Engineer: The target is a PadR family transcriptional regulator: MYLAKRDNGEDRWEAQLRKGALEMAILATLWQSKAYGLEIIRTLEERSQLVLAEGTIYPILSRLKEDAFLTSEWVEADAGHPRKYYALTKAGRERLQKMAEAWVDFSRNLSRLVAPVLSKKELPQ

The starting nanobody is: QVQLVETGGGLVQPGGSLRLSCTASGFTLSKYAMTWYRQAPGKQRELVAVIDNYDGDTNYTDSVRGRFTISRDNTKNMVYLQMNSLKPEDTAVYYCNVLFGGSWGQGTQVTVSS

Co-folded model of the target and the binder:
Amino acid sequence: MYLAKRDNGEDRWEAQLRKGALEMAILATLWQSKAYGLEIIRTLEERSQLVLAEGTIYPILSRLKEDAFLTSEWVEADAGHPRKYYALTKAGRERLQKMAEAWVDFSRNLSRLVAPVLSKKELPQ
Amino acid sequence: QVQLVETGGGLVQPGGSLRLSCTASGFTLSKYAMTWYRQAPGKQRELVAVIDNYDGDTNYTDSVRGRFTISRDNTKNMVYLQMNSLKPEDTAVYYCNVLFGGSWGQGTQVTVSS
Repeated sequence: MYLAKRDNGEDRWEAQLRKGALEMAILATLWQSKAYGLEIIRTLEERSQLVLAEGTIYPILSRLKEDAFLTSEWVEADAGHPRKYYALTKAGRERLQKMAEAWVDFSRNLSRLVAPVLSKKELPQ
Repeated sequence: QVQLVETGGGLVQPGGSLRLSCTASGFTLSKYAMTWYRQAPGKQRELVAVIDNYDGDTNYTDSVRGRFTISRDNTKNMVYLQMNSLKPEDTAVYYCNVLFGGSWGQGTQVTVSS
């Protein structure tokens, strides 16, 4: 499983970072409303710049459903072609809230740690 | 060459059963959600059943729910439709296809008649 458009193909650290956040990001796209897989992909790209292939998202959606964090429903759409919509369950909403709280704390603490590194352009010379 | 071939249709009495088969060639069936559609004379083709490729989740049109079962065998590149408790209203040509597929096979005729 991989994110499309990985820079260099050898940036293993960035790939692991994105992979670690991906489950939370997918659940977050469903907080306000149900969506089908391609809508989730588009929302991730638009709102978080996470580019995700179909071959990556559907196995994750299947596992989240198996773990009871999502439910799905086939809905007949335009021209009689059904679409499979995903929605958060109660357990999924609770899981997402815990993940988001943990992520915010984690990212805040790490940002504090790396802040001196990011001010490098102000060094004398 | 991509092909879908439907077989197993026939003439059956009301209350009877049939099992339709769909053989896929020229592509890997496990990569696609698969559907059965049907078309009765003078009517538009309508969805009957769908099966997802990732988790095997299924859905059916209301008129067949509880009577028909879609299934797949990815190792044989086949999709099936088990039809039980058949009614005259089920009389139609049945087609399998990939979800959003643009090409249709010949279909297989199912006729339910007393």

Analyst: Every structure and every effect on binding discussed here comes from computation, not from experiment.

Engineer: The first step is p.Tyr54Phe in the binder's CDR2, numbering each chain sequentially. The starting design has no reliable placement on the target, so Tyr54's contacts are unknown. Does the mutation improve predicted affinity?

Analyst: No, predicted affinity is poorer. The ring loses only its hydroxyl, but this variant cannot be placed reliably either, so contacts offer no explanation.

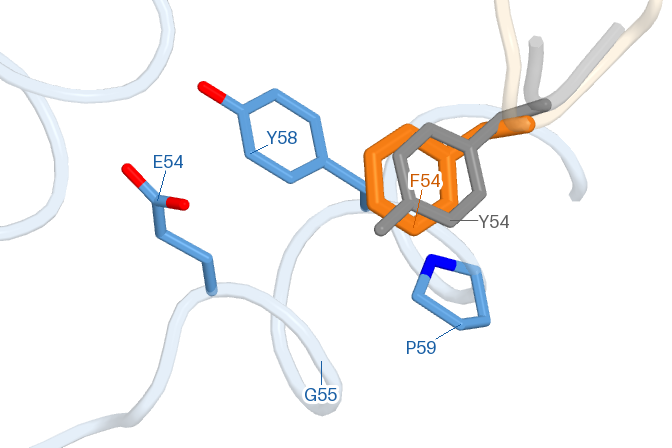
Binder p.Tyr54Phe is shown with the old side chain gray, the new one orange, and target Tyr58 and Pro59 blue. Dashes in these pictures mark polar contacts in a single prediction; the text follows the consensus of the predictions, so the two can differ.

Engineer: What about p.Leu99Asn in CDR3, where the leucine's partners are also unknown? Is it modelled as tighter or looser than the start?

Analyst: Looser, with the binding geometry still unresolved. A polar amide may suit this spot less than a hydrocarbon does. The starting design remains the template.

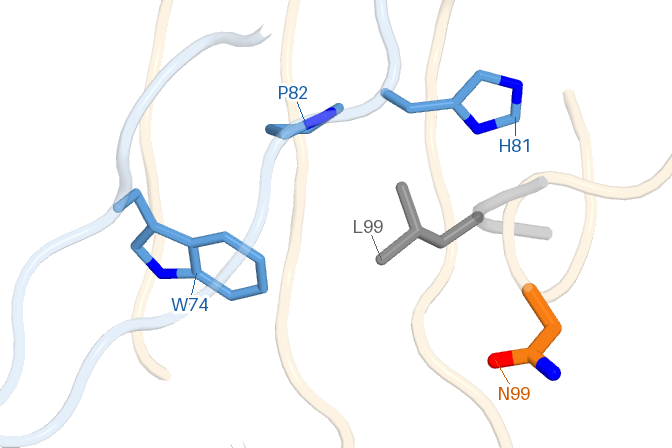
Binder p.Leu99Asn appears with target Trp74, His81 and Pro82.

Engineer: If that same leucine were changed by p.Leu99Pro, would the binder lose grip?

Analyst: No, its predicted grip tightens, and this becomes the template. A credible complex emerges, with binder Pro99 resting against target His81. Proline is nonpolar and restricts the backbone, so it may hold CDR3 in a shape that fits.

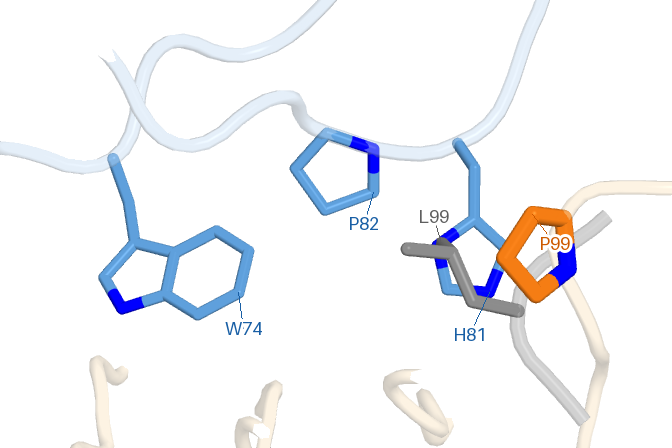
Binder p.Leu99Pro is drawn beside target Trp74, His81 and Pro82.

Engineer: Ile51 in CDR2 just grazes target Trp74. Would you keep p.Ile51Leu or drop it?

Analyst: Drop it; predicted binding suffers and the placement becomes uncertain. So slight a contact hardly explains that, though moving the side chain's branch might disturb the packing beneath CDR2.

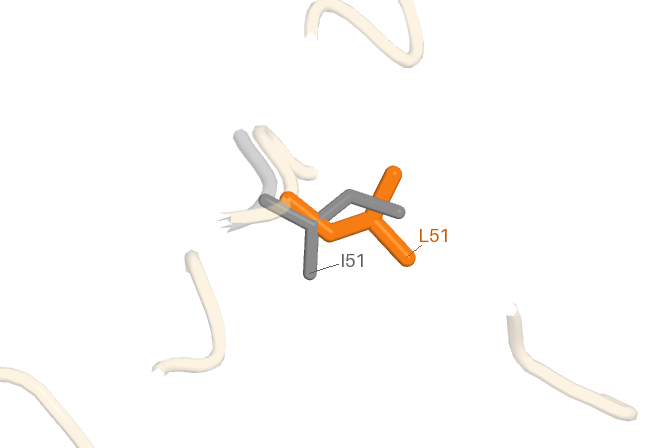
Binder p.Ile51Leu is shown with no target residue near enough to draw.

Engineer: Binder Asp55 and Asp57 each form salt bridges with target Lys65 and Lys84, and Asp57 also lies against Lys84. Does p.Asp55Gly with p.Asp57Arg give better affinity than the template?

Analyst: No, computed affinity is far poorer, with no dependable complex. Removing two negative charges and adding a positive one beside two lysines probably turns attraction into repulsion, though the mutations' shares cannot be separated.

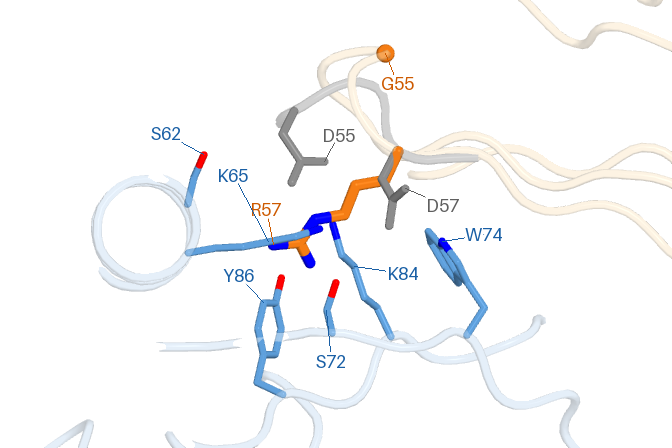
Binder p.Asp55Gly and p.Asp57Arg are overlaid on the template's pose, with target Lys65 and Lys84.

Engineer: Back in CDR3, p.Pro99His replaces the proline that meets target His81. Tighter or looser?

Analyst: Looser in the prediction, and the docking is no longer clear. Histidine is bulkier, more polar and less constrained, and any of those differences could explain why proline fares better.

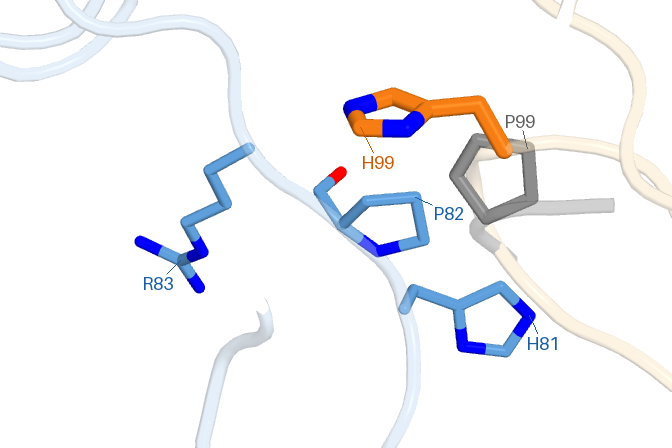
Binder p.Pro99His appears with target His81, Pro82 and Arg83.

Engineer: The next step pairs p.Asp57Asn with p.Asn97His. Binder Asp57 bridges the two target lysines, while Asn97 in CDR3 only brushes target His81. Would the grip loosen?

Analyst: Yes, the expected grip is much looser, and no trustworthy arrangement remains. Asparagine keeps aspartate's shape without its charge, so lost salt bridges are a plausible cause, but the larger residue at 97 could also contribute.

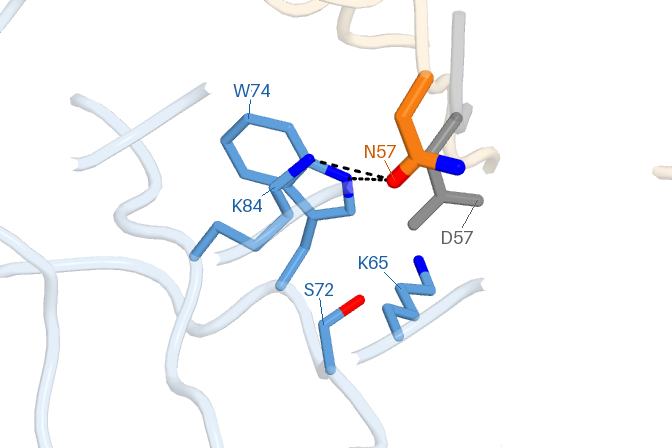
Binder p.Asp57Asn is shown among target Lys65, Trp74 and Lys84.

Engineer: In CDR1, Ala33 sits against target Trp74, while Thr35 touches target His81 and Pro82 and hydrogen-bonds to that histidine. Keep or drop p.Ala33Tyr with p.Thr35Tyr?

Analyst: Drop it; modelled binding suffers badly, and the new contacts cannot be assigned. There is probably too little room for two aromatic rings where small side chains sat, though either alone might be responsible.

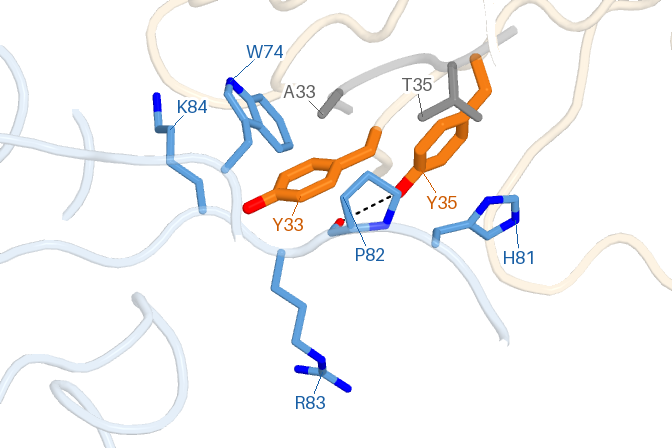
Binder p.Ala33Tyr and p.Thr35Tyr are drawn with target Trp74, His81 and Pro82.

Engineer: Between them, binder Met34 makes only glancing contact with target His81. Does p.Met34Ser improve affinity?

Analyst: No, predicted affinity is about equal, so the template stays. Ser34 has no consistent partner on the target, which suggests that the methionine's light touch adds little.

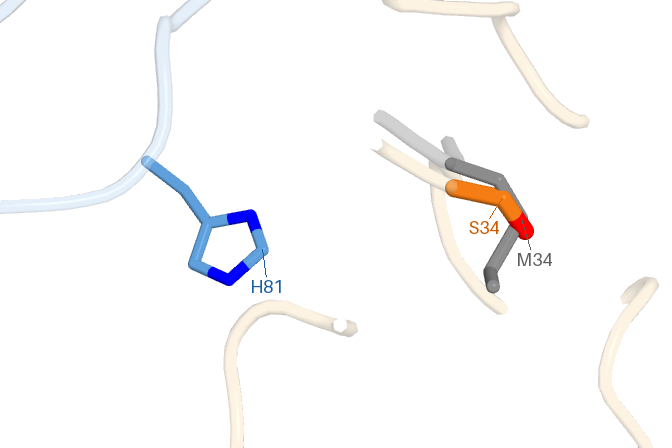
Binder p.Met34Ser appears with target His81.

Engineer: Then p.Thr35Val swaps a hydroxyl for a methyl on the threonine that bonds to target His81 and touches Pro82. Tighter or looser?

Analyst: Neither; computed affinity roughly matches the template, which keeps Thr35. Val35 retains the contact with target Pro82 but not His81. Binder Tyr37 moves its hydrogen bond from the target's Gly80 backbone to His81, binder Pro99 shifts from His81 to Pro82, and the backbone of binder Phe100 bonds to His81. Those adjustments may offset the lost hydrogen bond.

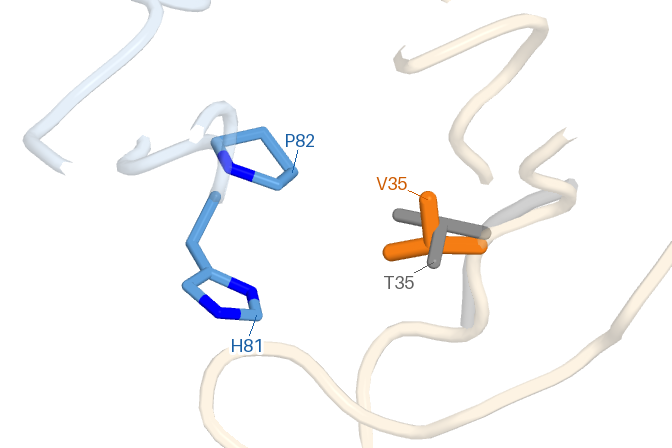
Binder p.Thr35Val is shown beside target His81 and Pro82.

Engineer: Binder Asp52 leans on target Trp74 and forms a salt bridge with Lys84, while binder Tyr54 lies against Tyr58 and Pro59 on a target helix. Would p.Asp52Tyr with p.Tyr54Asn cost grip?

Analyst: Yes, the predicted grip loosens greatly, leaving no convincing placement. The pair removes a charge at one site and a packing ring at the other, and either loss could matter.

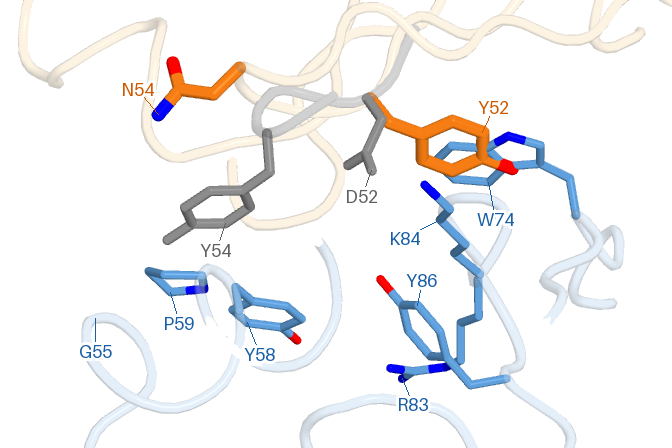
Binder p.Asp52Tyr and p.Tyr54Asn are laid onto the template's pose, with target Tyr58, Pro59, Trp74 and Lys84.

Engineer: Would you keep p.Asp55Thr with p.Asn97Ile? Binder Asp55 pairs with target Lys65 and Lys84, and binder Asn97 skims target His81.

Analyst: Drop it; expected binding falls sharply and the complex is poorly defined. Threonine cannot replace the salt bridges, which is a likely cause. However, Asn97 changes here too, so the blame stays uncertain.

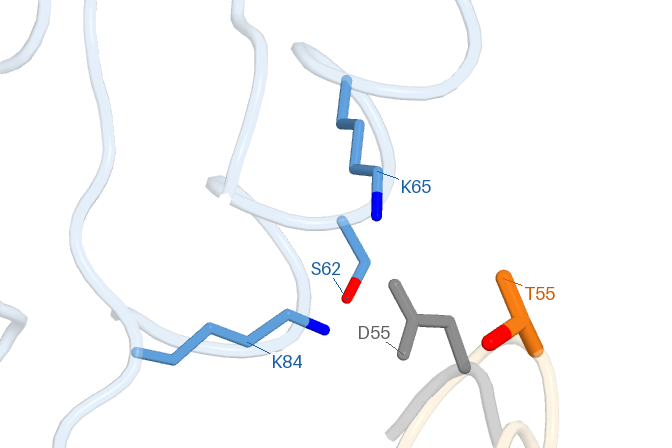
Binder p.Asp55Thr appears with target Ser62, Lys65 and Lys84.

Engineer: Does p.Tyr54Ala, at the binder ring that meets target Tyr58 and Pro59, give better affinity?

Analyst: No, modelled affinity is poorer, and the binder's position becomes doubtful. A lone methyl presumably cannot cover the helix surface that the ring does.

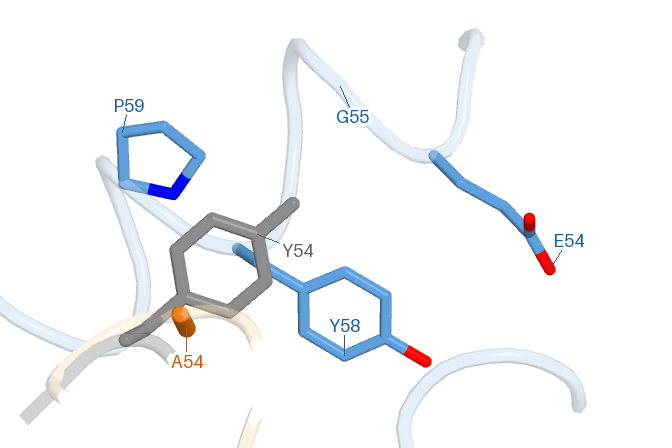
Binder p.Tyr54Ala is drawn with target Gly55, Tyr58 and Pro59.

Engineer: Now take p.Asp52Asn with p.Asp57Pro. Both binder aspartates pair with target Lys84; the first also touches Trp74, and the second pairs with Lys65. Tighter or looser?

Analyst: Far looser by prediction, with no reliable contacts to read. Two charges facing the lysines disappear, and proline may also distort the CDR2 backbone. This step cannot tell those effects apart.

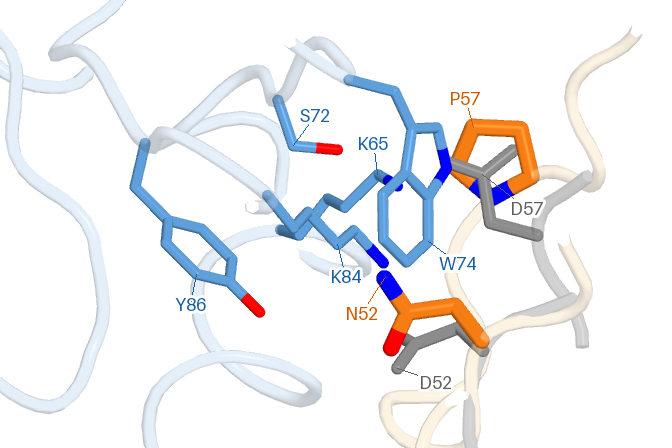
Binder p.Asp52Asn and p.Asp57Pro are superimposed on the template's pose, with target Lys65, Trp74 and Lys84.

Engineer: In CDR1, Leu29 has no lasting contact with the target, and Met34 only grazes target His81. Would p.Leu29Ser with p.Met34Ser lose grip?

Analyst: No, the computed grip tightens greatly, and both mutations join the template. Neither serine holds on to the target. Instead, binder Tyr32 now nestles against target Tyr58 and Trp74 and hydrogen-bonds to the Pro82 backbone. Binder Thr35 and Pro99 stop packing against target His81, and binder Tyr37 loses its bond to the target's Gly80 backbone.

Shrinking two hydrophobic side chains may let CDR1 settle differently and present Tyr32. Since p.Met34Ser alone changes little, p.Leu29Ser appears necessary for the gain, but whether it is sufficient is unknown.

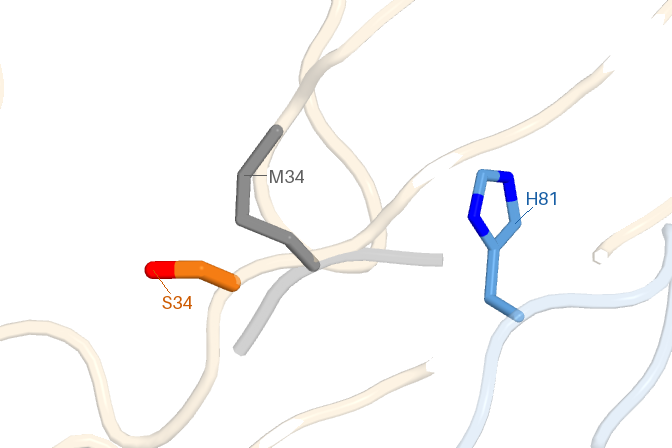
Binder p.Met34Ser is shown near target His81.

Engineer: On this template, binder Tyr54 still rests on target Tyr58 and Pro59. Keep or drop p.Tyr54Asn by itself?

Analyst: Drop it; predicted binding suffers heavily. Asn54 reaches target Tyr58 but not Pro59, and binder Pro99 loses its contact with target Pro82. The small amide probably covers too little of the helix, consistent with the alanine result.

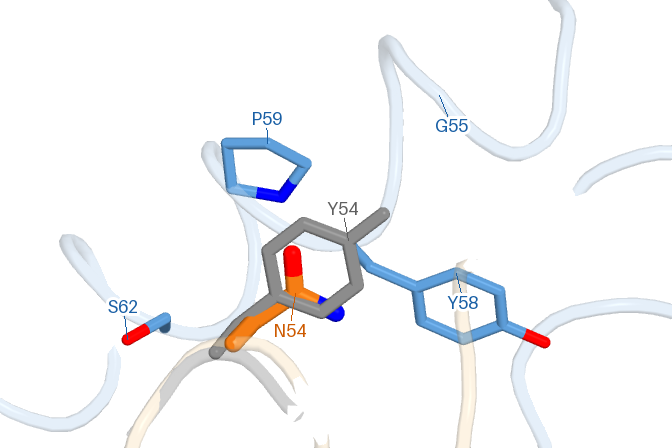
Binder p.Tyr54Asn appears with target Tyr58, Pro59 and Ser62.

Engineer: Which design comes out best overall?

Analyst: The one carrying p.Leu29Ser, p.Met34Ser and p.Leu99Pro, which has a confidently modelled interface and is predicted to bind far better than the start.

Its sequence is: QVQLVETGGGLVQPGGSLRLSCTASGFTSSKYASTWYRQAPGKQRELVAVIDNYDGDTNYTDSVRGRFTISRDNTKNMVYLQMNSLKPEDTAVYYCNVPFGGSWGQGTQVTVSS

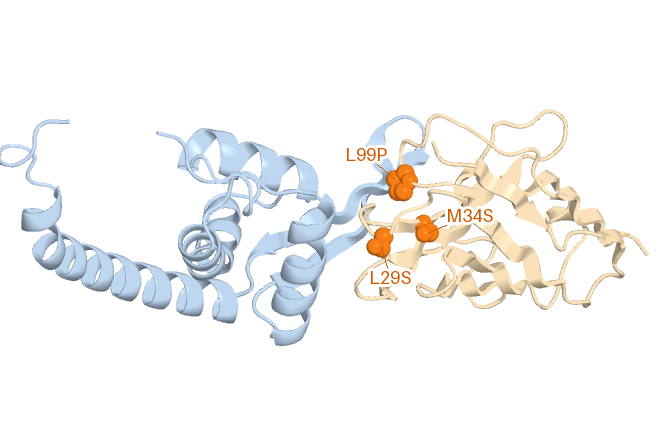
The final complex shows the target in pale blue and the binder in pale orange, with the side chains that differ from the start as orange spheres.

Engineer: So what does this target want from a binder?

Analyst: The predictions favor an acidic CDR2, with Asp52 facing target Lys84, and Asp55 and Asp57 facing both Lys65 and Lys84. Every step that removes one of them fares far worse, although each involves two mutations.

They also favor aromatic cover for the target's helix, with binder Tyr54 on Tyr58 and Pro59, and binder Tyr32 spanning Tyr58, Trp74 and Arg83. Even phenylalanine falls short at 54, though that comparison lacks a reliable structure. Binder Ala33, Val50 and Asn59 add packing around target Trp74. Binder Thr35, Leu47, Val50 and Pro99 surround target Pro82, while binder Tyr37 and the Phe100 backbone hydrogen-bond to target His81.

Loop shape seems to matter too: the models prefer proline at binder position 99, isoleucine at 51, and serines together at 29 and 34, while threonine and valine serve about equally at 35. They argue against neutralizing or reversing the acidic patch, shrinking Tyr54, or putting bulky rings at both 33 and 35.